User: The target is a glyoxalase-like domain-containing protein from Bacillus, possibly a single domain of it: MHAEIKFIHHVGHIVSDMEAALELYRKLGFVCSPPSYPAMAENEGESLKPFGAANSHAEFLGRFIEIVTVAEKDARIPINAKLVPLQTSPDVLQVIIGKIKRTVDTVSRCLSRYEGAHILCFGTEDADQTATVSNAVESVKTALILYGMLRVTNHTYTIAF

The starting design is a minibinder of 79 residues: MLIELKGKYEAPKKPKKVIFILDKENFSPEVKEGIKKILKENPDVVSALVLPLDKKDKATLIIAKKEGNKYYHYFYLIS

Structure prediction before any mutation:
Amino acid sequence: MHAEIKFIHHVGHIVSDMEAALELYRKLGFVCSPPSYPAMAENEGESLKPFGAANSHAEFLGRFIEIVTVAEKDARIPINAKLVPLQTSPDVLQVIIGKIKRTVDTVSRCLSRYEGAHILCFGTEDADQTATVSNAVESVKTALILYGMLRVTNHTYTIAF
Amino acid sequence: MLIELKGKYEAPKKPKKVIFILDKENFSPEVKEGIKKILKENPDVVSALVLPLDKKDKATLIIAKKEGNKYYHYFYLIS
């Protein structure tokens, strides 16, 4: 059952200092994307400020290590960072804000325990084993009950610790 | 102690010759022994990164090795 997990798809590294983490991964031979910071203005006409969680990717041949940090509205933003404006209809905006807040809560709880790898995303060939799909889901549920997060995609399972 | 190789991937850039062990003094004895065993079994390691997991009772270890004219990252889970 758990033997059906074939490989690690990616690792989520939660950090307190995005620039230091990017420097570390560059030294290790990864290519790092500019970090993306979701941002919004508090009032119309004001400058965009960080809101939510920022991420970047240390990339290697079609895979990546995701690097994640909490971005407060007074956070320093790296010069090469991409600000991602949250500008859309009021209904869509509220949905996005809700998702961002849930993500920040998860990242903050993880960071309060330690800086490190908190997220494992697994790849599997078990999509070909339809009769054992329920067994793979049960294994993921058992792991996520211990850590309180479940994310399942077509060919991946994601666990946060 | 369990050591699992979870993946092998070609490194996109030549790694620097360094070893990074974050918070190594706070890892469990089992994780410390696992890191030591992997490094002893791979004396040709160019670089290594140890990432703590689960309050440092587990770790992800990423080593880089030169194989021919290319460099490869090996991802281990230590628990």
């Amino acid at each position: 059952m758990h033997a059906e997990i074939k490989f690690i798809h990616h690792v989520g590294h939660i950090v307190s200092d995005m620039e230091a983490a990017l420097e570390l991964y560059r030294k290790l031979g990864f290519v790092c994307s500019p970090p993306s910071y979701p941002a919004m203005a508090e009032n119309e006409g004001e400058s965009l400020k960080p809101f939510g969680a920022a991420n970047s990717h240390a990339e290697f041949l079609g895979r990546f290590i995701e690097i994640v940090t909490v971005a407060e509205k007074d956070a320093r933003i790296p010069i090469n960072a991409k600000l991602v404006p949250l500008q859309t209809s009021p209904d869509v905006l509220q949905v996005i804000i809700g998702k961002i807040k849930r993500t920040v809560d998860t990242v903050s709880r993880c960071l309060s325990r330690y800086e490190g790898a908190h997220i494992l995303c697994f790849g599997t060939e078990d999509a070909d084993q339809t009769a054992t799909v329920s067994n793979a889901v049960e294994s993921v549920k058992t792991a996520l009950i211990l850590y309180g997060m479940l994310r399942v995609t077509n060919h991946t399972y994601t666990i946060a610790f | 102690m369990l050591i699992e190789l979870k993946g092998k991937y070609e490194a996109p850039k030549k790694p620097k010759k360094v070893i990074f062990i974050l918070d190594k003094e706070n890892f469990s004895p089992e994780v410390k022994e696992g890191i030591k065993k992997i490094l002893k079994e791979n004396p040709d390691v160019v670089s290594a990164l140890v990432l703590p997991l689960d309050k440092k009772d587990k770790a992800t270890l990423i080593i880089a090795k030169k194989e021919g004219n290319k460099y490869y990252h090996y991802f281990y889970l230590i628990s």

Where does it sit on the target?

Expert: It covers a largely hydrophobic site, including the target's strand residues I8, V11, F60 and A117, helical residues L24, Y25, K27 and L28, and the loop from G29 to V31. The structures and binding effects described here may be plausible, but all are computed rather than measured. Each mutant is compared with the parent sequence, meaning the best design up to that point.

User: What does E10K do to the binder?

Expert: Predicted affinity falls. E10 rests against the target's L61, whereas the lysine cannot be placed reliably. The charge reversal may be unfavorable, but a contact with leucine does not explain why. E10 stays.

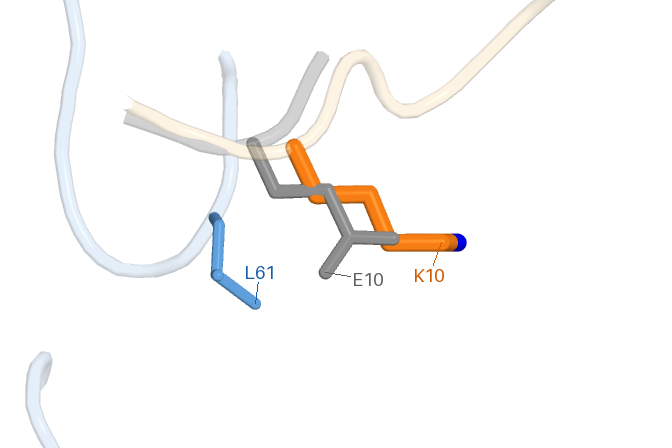
E10K beside target L61, with the old side chain in gray, the new one in orange and the target in blue. These views use one predicted model apiece and draw its polar contacts as dashes; the text follows the consensus of the predictions, so the two can differ.

User: And L51K?

Expert: It is predicted to impair binding severely. L51 lies against the target's H13 and A117, and no dependable arrangement emerges with lysine. Burying a charge in place of a hydrophobic side chain is probably costly, so the leucine is kept.

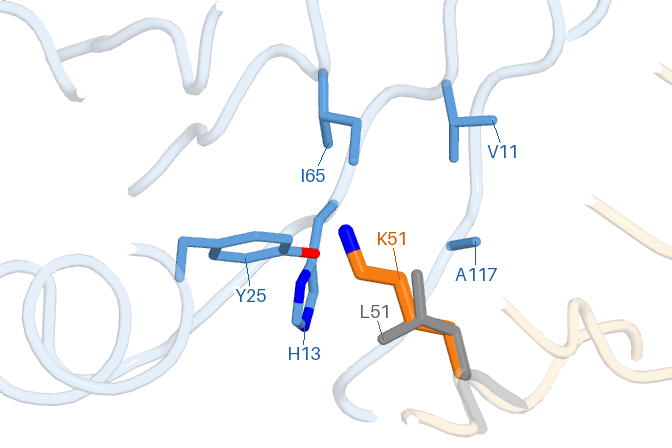
L51K, superimposed on the parent's pose, among target V11, H13, Y25, I65 and A117.

User: How does K6L fare?

Expert: Predicted affinity rises sharply. The binder's K6 touches only target I8, while leucine reaches both I8 and F122. Elsewhere, binder Y9 gains packing against I8, and binder P52 loses its contact with target G116. A nonpolar side chain seems a better match for this greasy patch than a charged one. This mutant becomes the parent sequence.

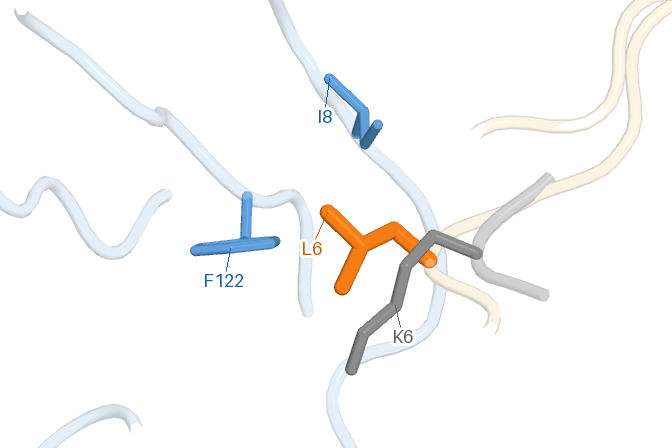
K6L with target I8 and F122.

User: What about Y9L?

Expert: Predicted affinity falls steeply. Y9 nestles among the target's I8, F60 and R63 and hydrogen-bonds to the I8 backbone, but the leucine's placement is uncertain. It may lack the reach and flat face that an aromatic ring offers these neighbors. Y9 stays.

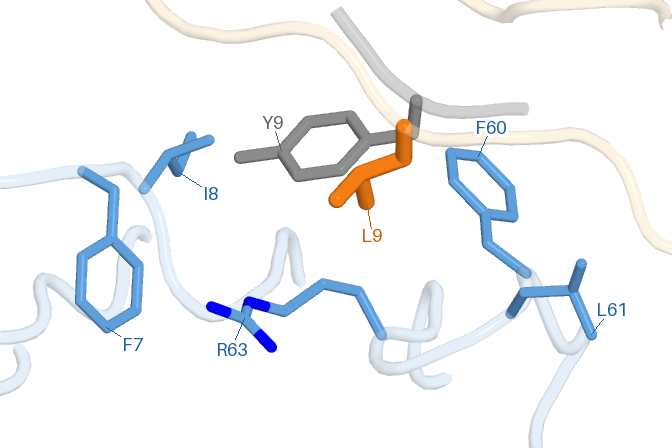
Y9L with target F7, I8, F60, L61 and R63.

User: What happens with Y9R+K13D?

Expert: The pair is predicted to impair binding greatly and is dropped. R9 touches target F60 and L61, but gives up tyrosine's contacts with I8 and brings a positive charge close to target R63. D13 keeps the backbone hydrogen bond to target G29 while losing contact with V31. Charge repulsion and lost packing are both plausible causes, and this mutant cannot separate the two replacements.

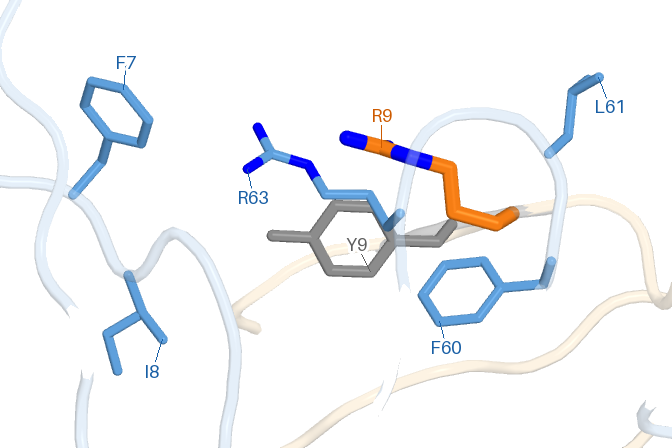
Y9R with target F7, I8, F60, L61 and R63.

User: And Y9I?

Expert: There is a large fall in predicted affinity. Tyrosine's contacts with target I8, F60 and R63 give way to an ill-defined arrangement. Together with Y9L, this suggests that hydrophobicity alone is not enough here. The parent sequence still carries only K6L.

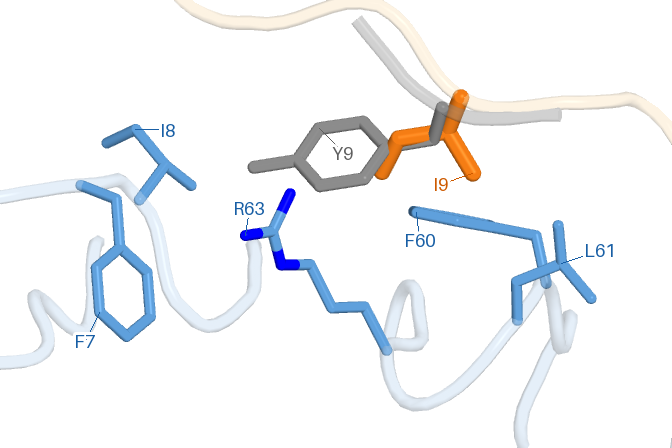
Y9I with target F7, I8, F60, L61 and R63.

User: What does F20L+T60L do?

Expert: It is predicted to improve binding substantially. Binder position 20 touches target L24 with either side chain. Binder T60 only grazes the target's A117 and L120, whereas L60 settles against target V11. Exchanging a small polar residue for a larger nonpolar one plausibly fills space over the target's strands, although neither replacement is tested alone to establish its share. Both join K6L in the parent sequence.

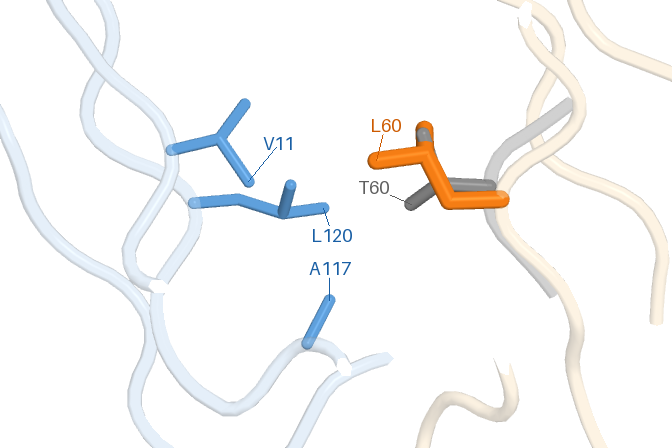
T60L with target V11, A117 and L120.

User: How about K13L+K16Y?

Expert: Predicted affinity is essentially unchanged. Position 13 still hydrogen-bonds to target G29 and touches V31, and position 16 keeps its hydrogen bond and packing with target K27. Both bonds join backbone to backbone, which may be why such different side chains are tolerated. The parent sequence keeps its lysines.

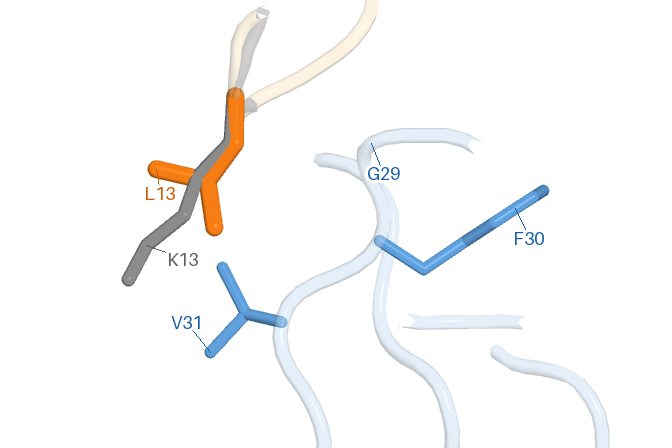
K13L with target G29, F30 and V31.

User: What is the effect of E10V+L49R?

Expert: Predicted affinity falls a long way. In the parent sequence, E10 touches target L61 and L49 leans on target Y25 and L28; neither new residue can be positioned with confidence. Arginine's charge would seem ill suited to that hydrophobic helix face, but losing E10 may also contribute. Neither is carried forward.

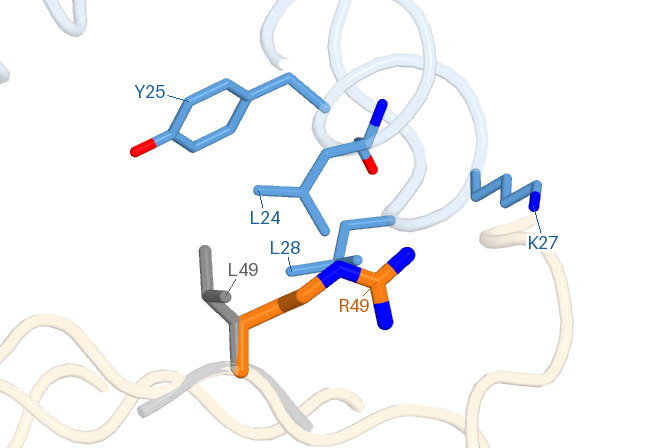
L49R, superimposed on the parent's pose, with target L24, Y25, K27 and L28.

User: And K58R?

Expert: Predicted binding holds about level. K58 hydrogen-bonds to the backbone of target L146 and lies along L146 and Y147. Arginine bonds to the backbone of target A143 instead, and touches L144 and Y147. One long, positive side chain apparently substitutes for the other with comparable contacts. K58 stays.

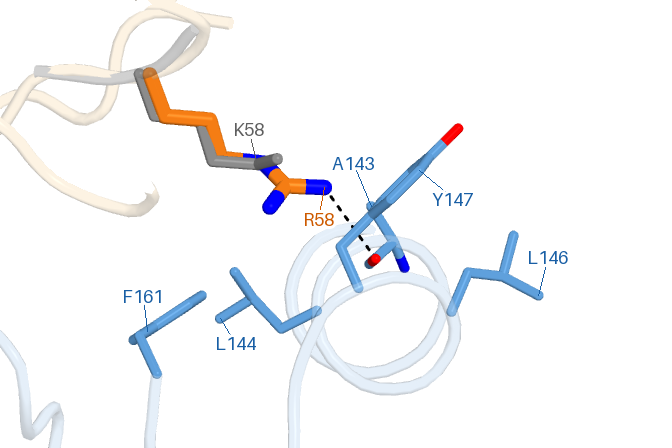
K58R with target A143, L144, L146, Y147 and F161.

User: What comes of L22K+I62L?

Expert: Predicted affinity hardly moves. Binder L22 only brushes target H13 and L24, and lysine there makes no lasting contact. Position 62 skims target F30 and I65 either way, with leucine also just reaching Y25. There seems to be little interaction to lose and little gained, and the pair is not adopted.

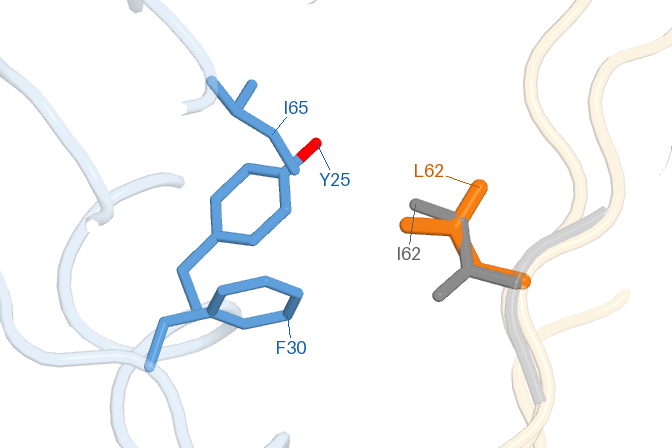
I62L with target Y25, F30 and I65.

User: How does Y9F compare?

Expert: It leaves predicted affinity about the same. Phenylalanine keeps the contacts with target F60 and R63 and picks up the target's K6, while the packing and hydrogen bond with I8 disappear. Set beside the leucine, isoleucine and arginine mutants, this suggests that the aromatic ring matters more than the hydroxyl. The parent sequence retains Y9.

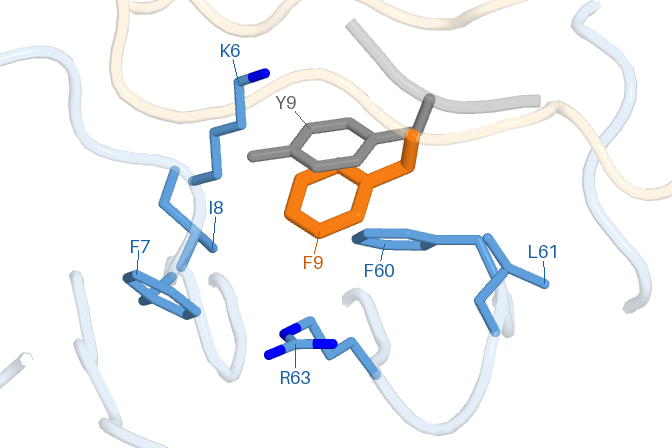
Y9F with target K6, F7, I8, F60, L61 and R63.

User: What about L53I+H73A?

Expert: This mutant is predicted to impair binding and is set aside. I53 touches target A117 and F161 just as leucine does. A73 still contacts target F30 but cannot make histidine's hydrogen bond to the backbone of target L28. Binder P52 and D54 also lose packing against target Y114 and F161, respectively, so either replacement could be responsible.

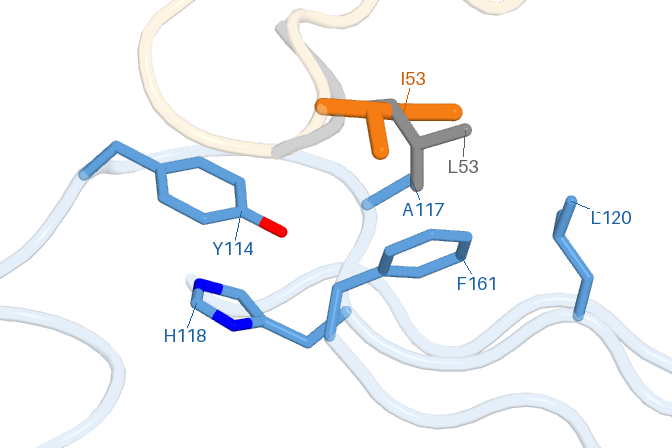
L53I with target Y114, A117, H118, L120 and F161.

User: What does E4S do?

Expert: Predicted binding stays much as it is. Neither glutamate nor serine at this binder position holds a persistent contact with the target, which probably explains the indifference. E4 remains.

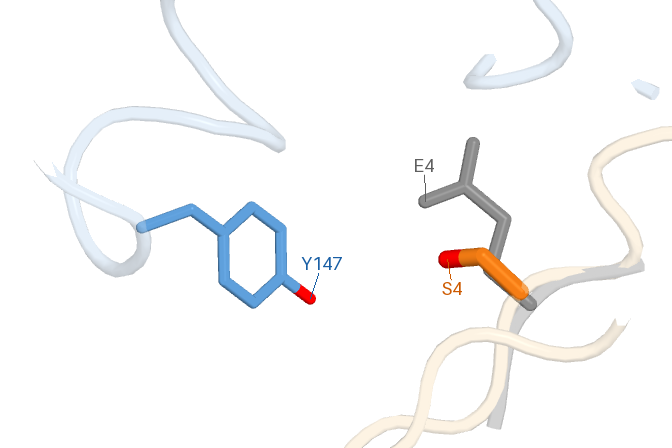
E4S with target Y147.

User: And L49I?

Expert: No appreciable change in predicted affinity results. Leucine contacts target Y25 and L28, while isoleucine contacts L24 and L28. The helix face appears to accept either shape of aliphatic side chain. The parent sequence keeps L49.

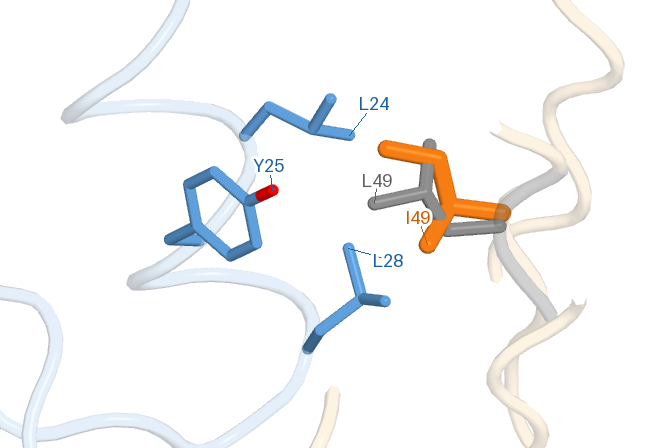
L49I with target L24, Y25 and L28.

User: What about H73A by itself?

Expert: Predicted affinity falls. The hydrogen bond to the backbone of target L28 is gone, and the small alanine scarcely reaches target F30. Histidine probably contributes through both its polar ring nitrogen and its bulk. This replacement could therefore account for the result of L53I+H73A, although L53I alone is untested. H73 stays.

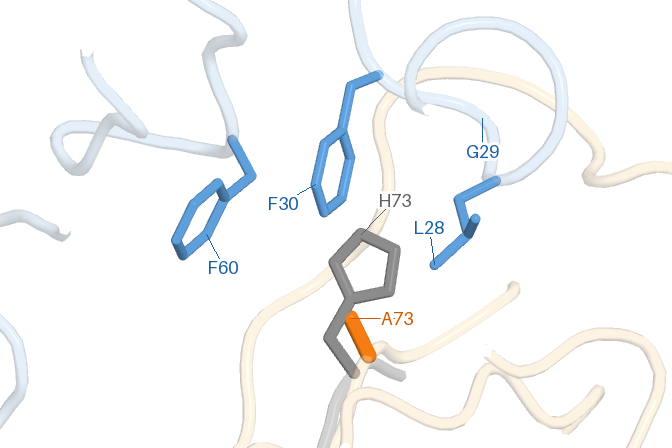
H73A with target L28, G29, F30 and F60.

User: Which design is best overall?

Expert: It is K6L+F20L+T60L, with predicted affinity far above that of the starting design and a confidently modelled interface.

Its sequence is: MLIELLGKYEAPKKPKKVILILDKENFSPEVKEGIKKILKENPDVVSALVLPLDKKDKALLIIAKKEGNKYYHYFYLIS

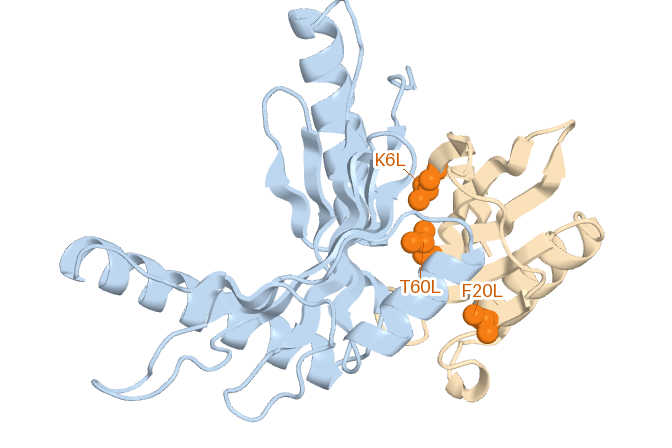
The whole final complex, with the target in pale blue, the binder in pale orange and the side chains from K6L+F20L+T60L as orange spheres.

User: What does this target want from a binder?

Expert: The predictions favor nonpolar side chains across its hydrophobic surface. That means leucine at binder position 6 against target I8 and F122, leucine at 51 against H13 and A117, and leucine or isoleucine at 49 against the helix bearing L28. Leucines at 20 and 60, facing target L24 and V11, are favored as a pair.

They also favor an aromatic ring, tyrosine or phenylalanine, at binder position 9 beside target F60 and R63. Histidine is preferred to alanine at 73, where it reaches the target's L28 backbone and F30, and glutamate to lysine at 10, for reasons that remain unclear. Binder positions 13 and 16 hydrogen-bond through their backbones and allow some variety, while 4, 22, 58 and 62 tolerate the replacements tried.

The changes to avoid, on these predictions, are an aliphatic residue at 9, alanine at 73, and lysine at 6, 10 or 51. Arginine at 9 or 49 is also suspect, though each appears only alongside another replacement.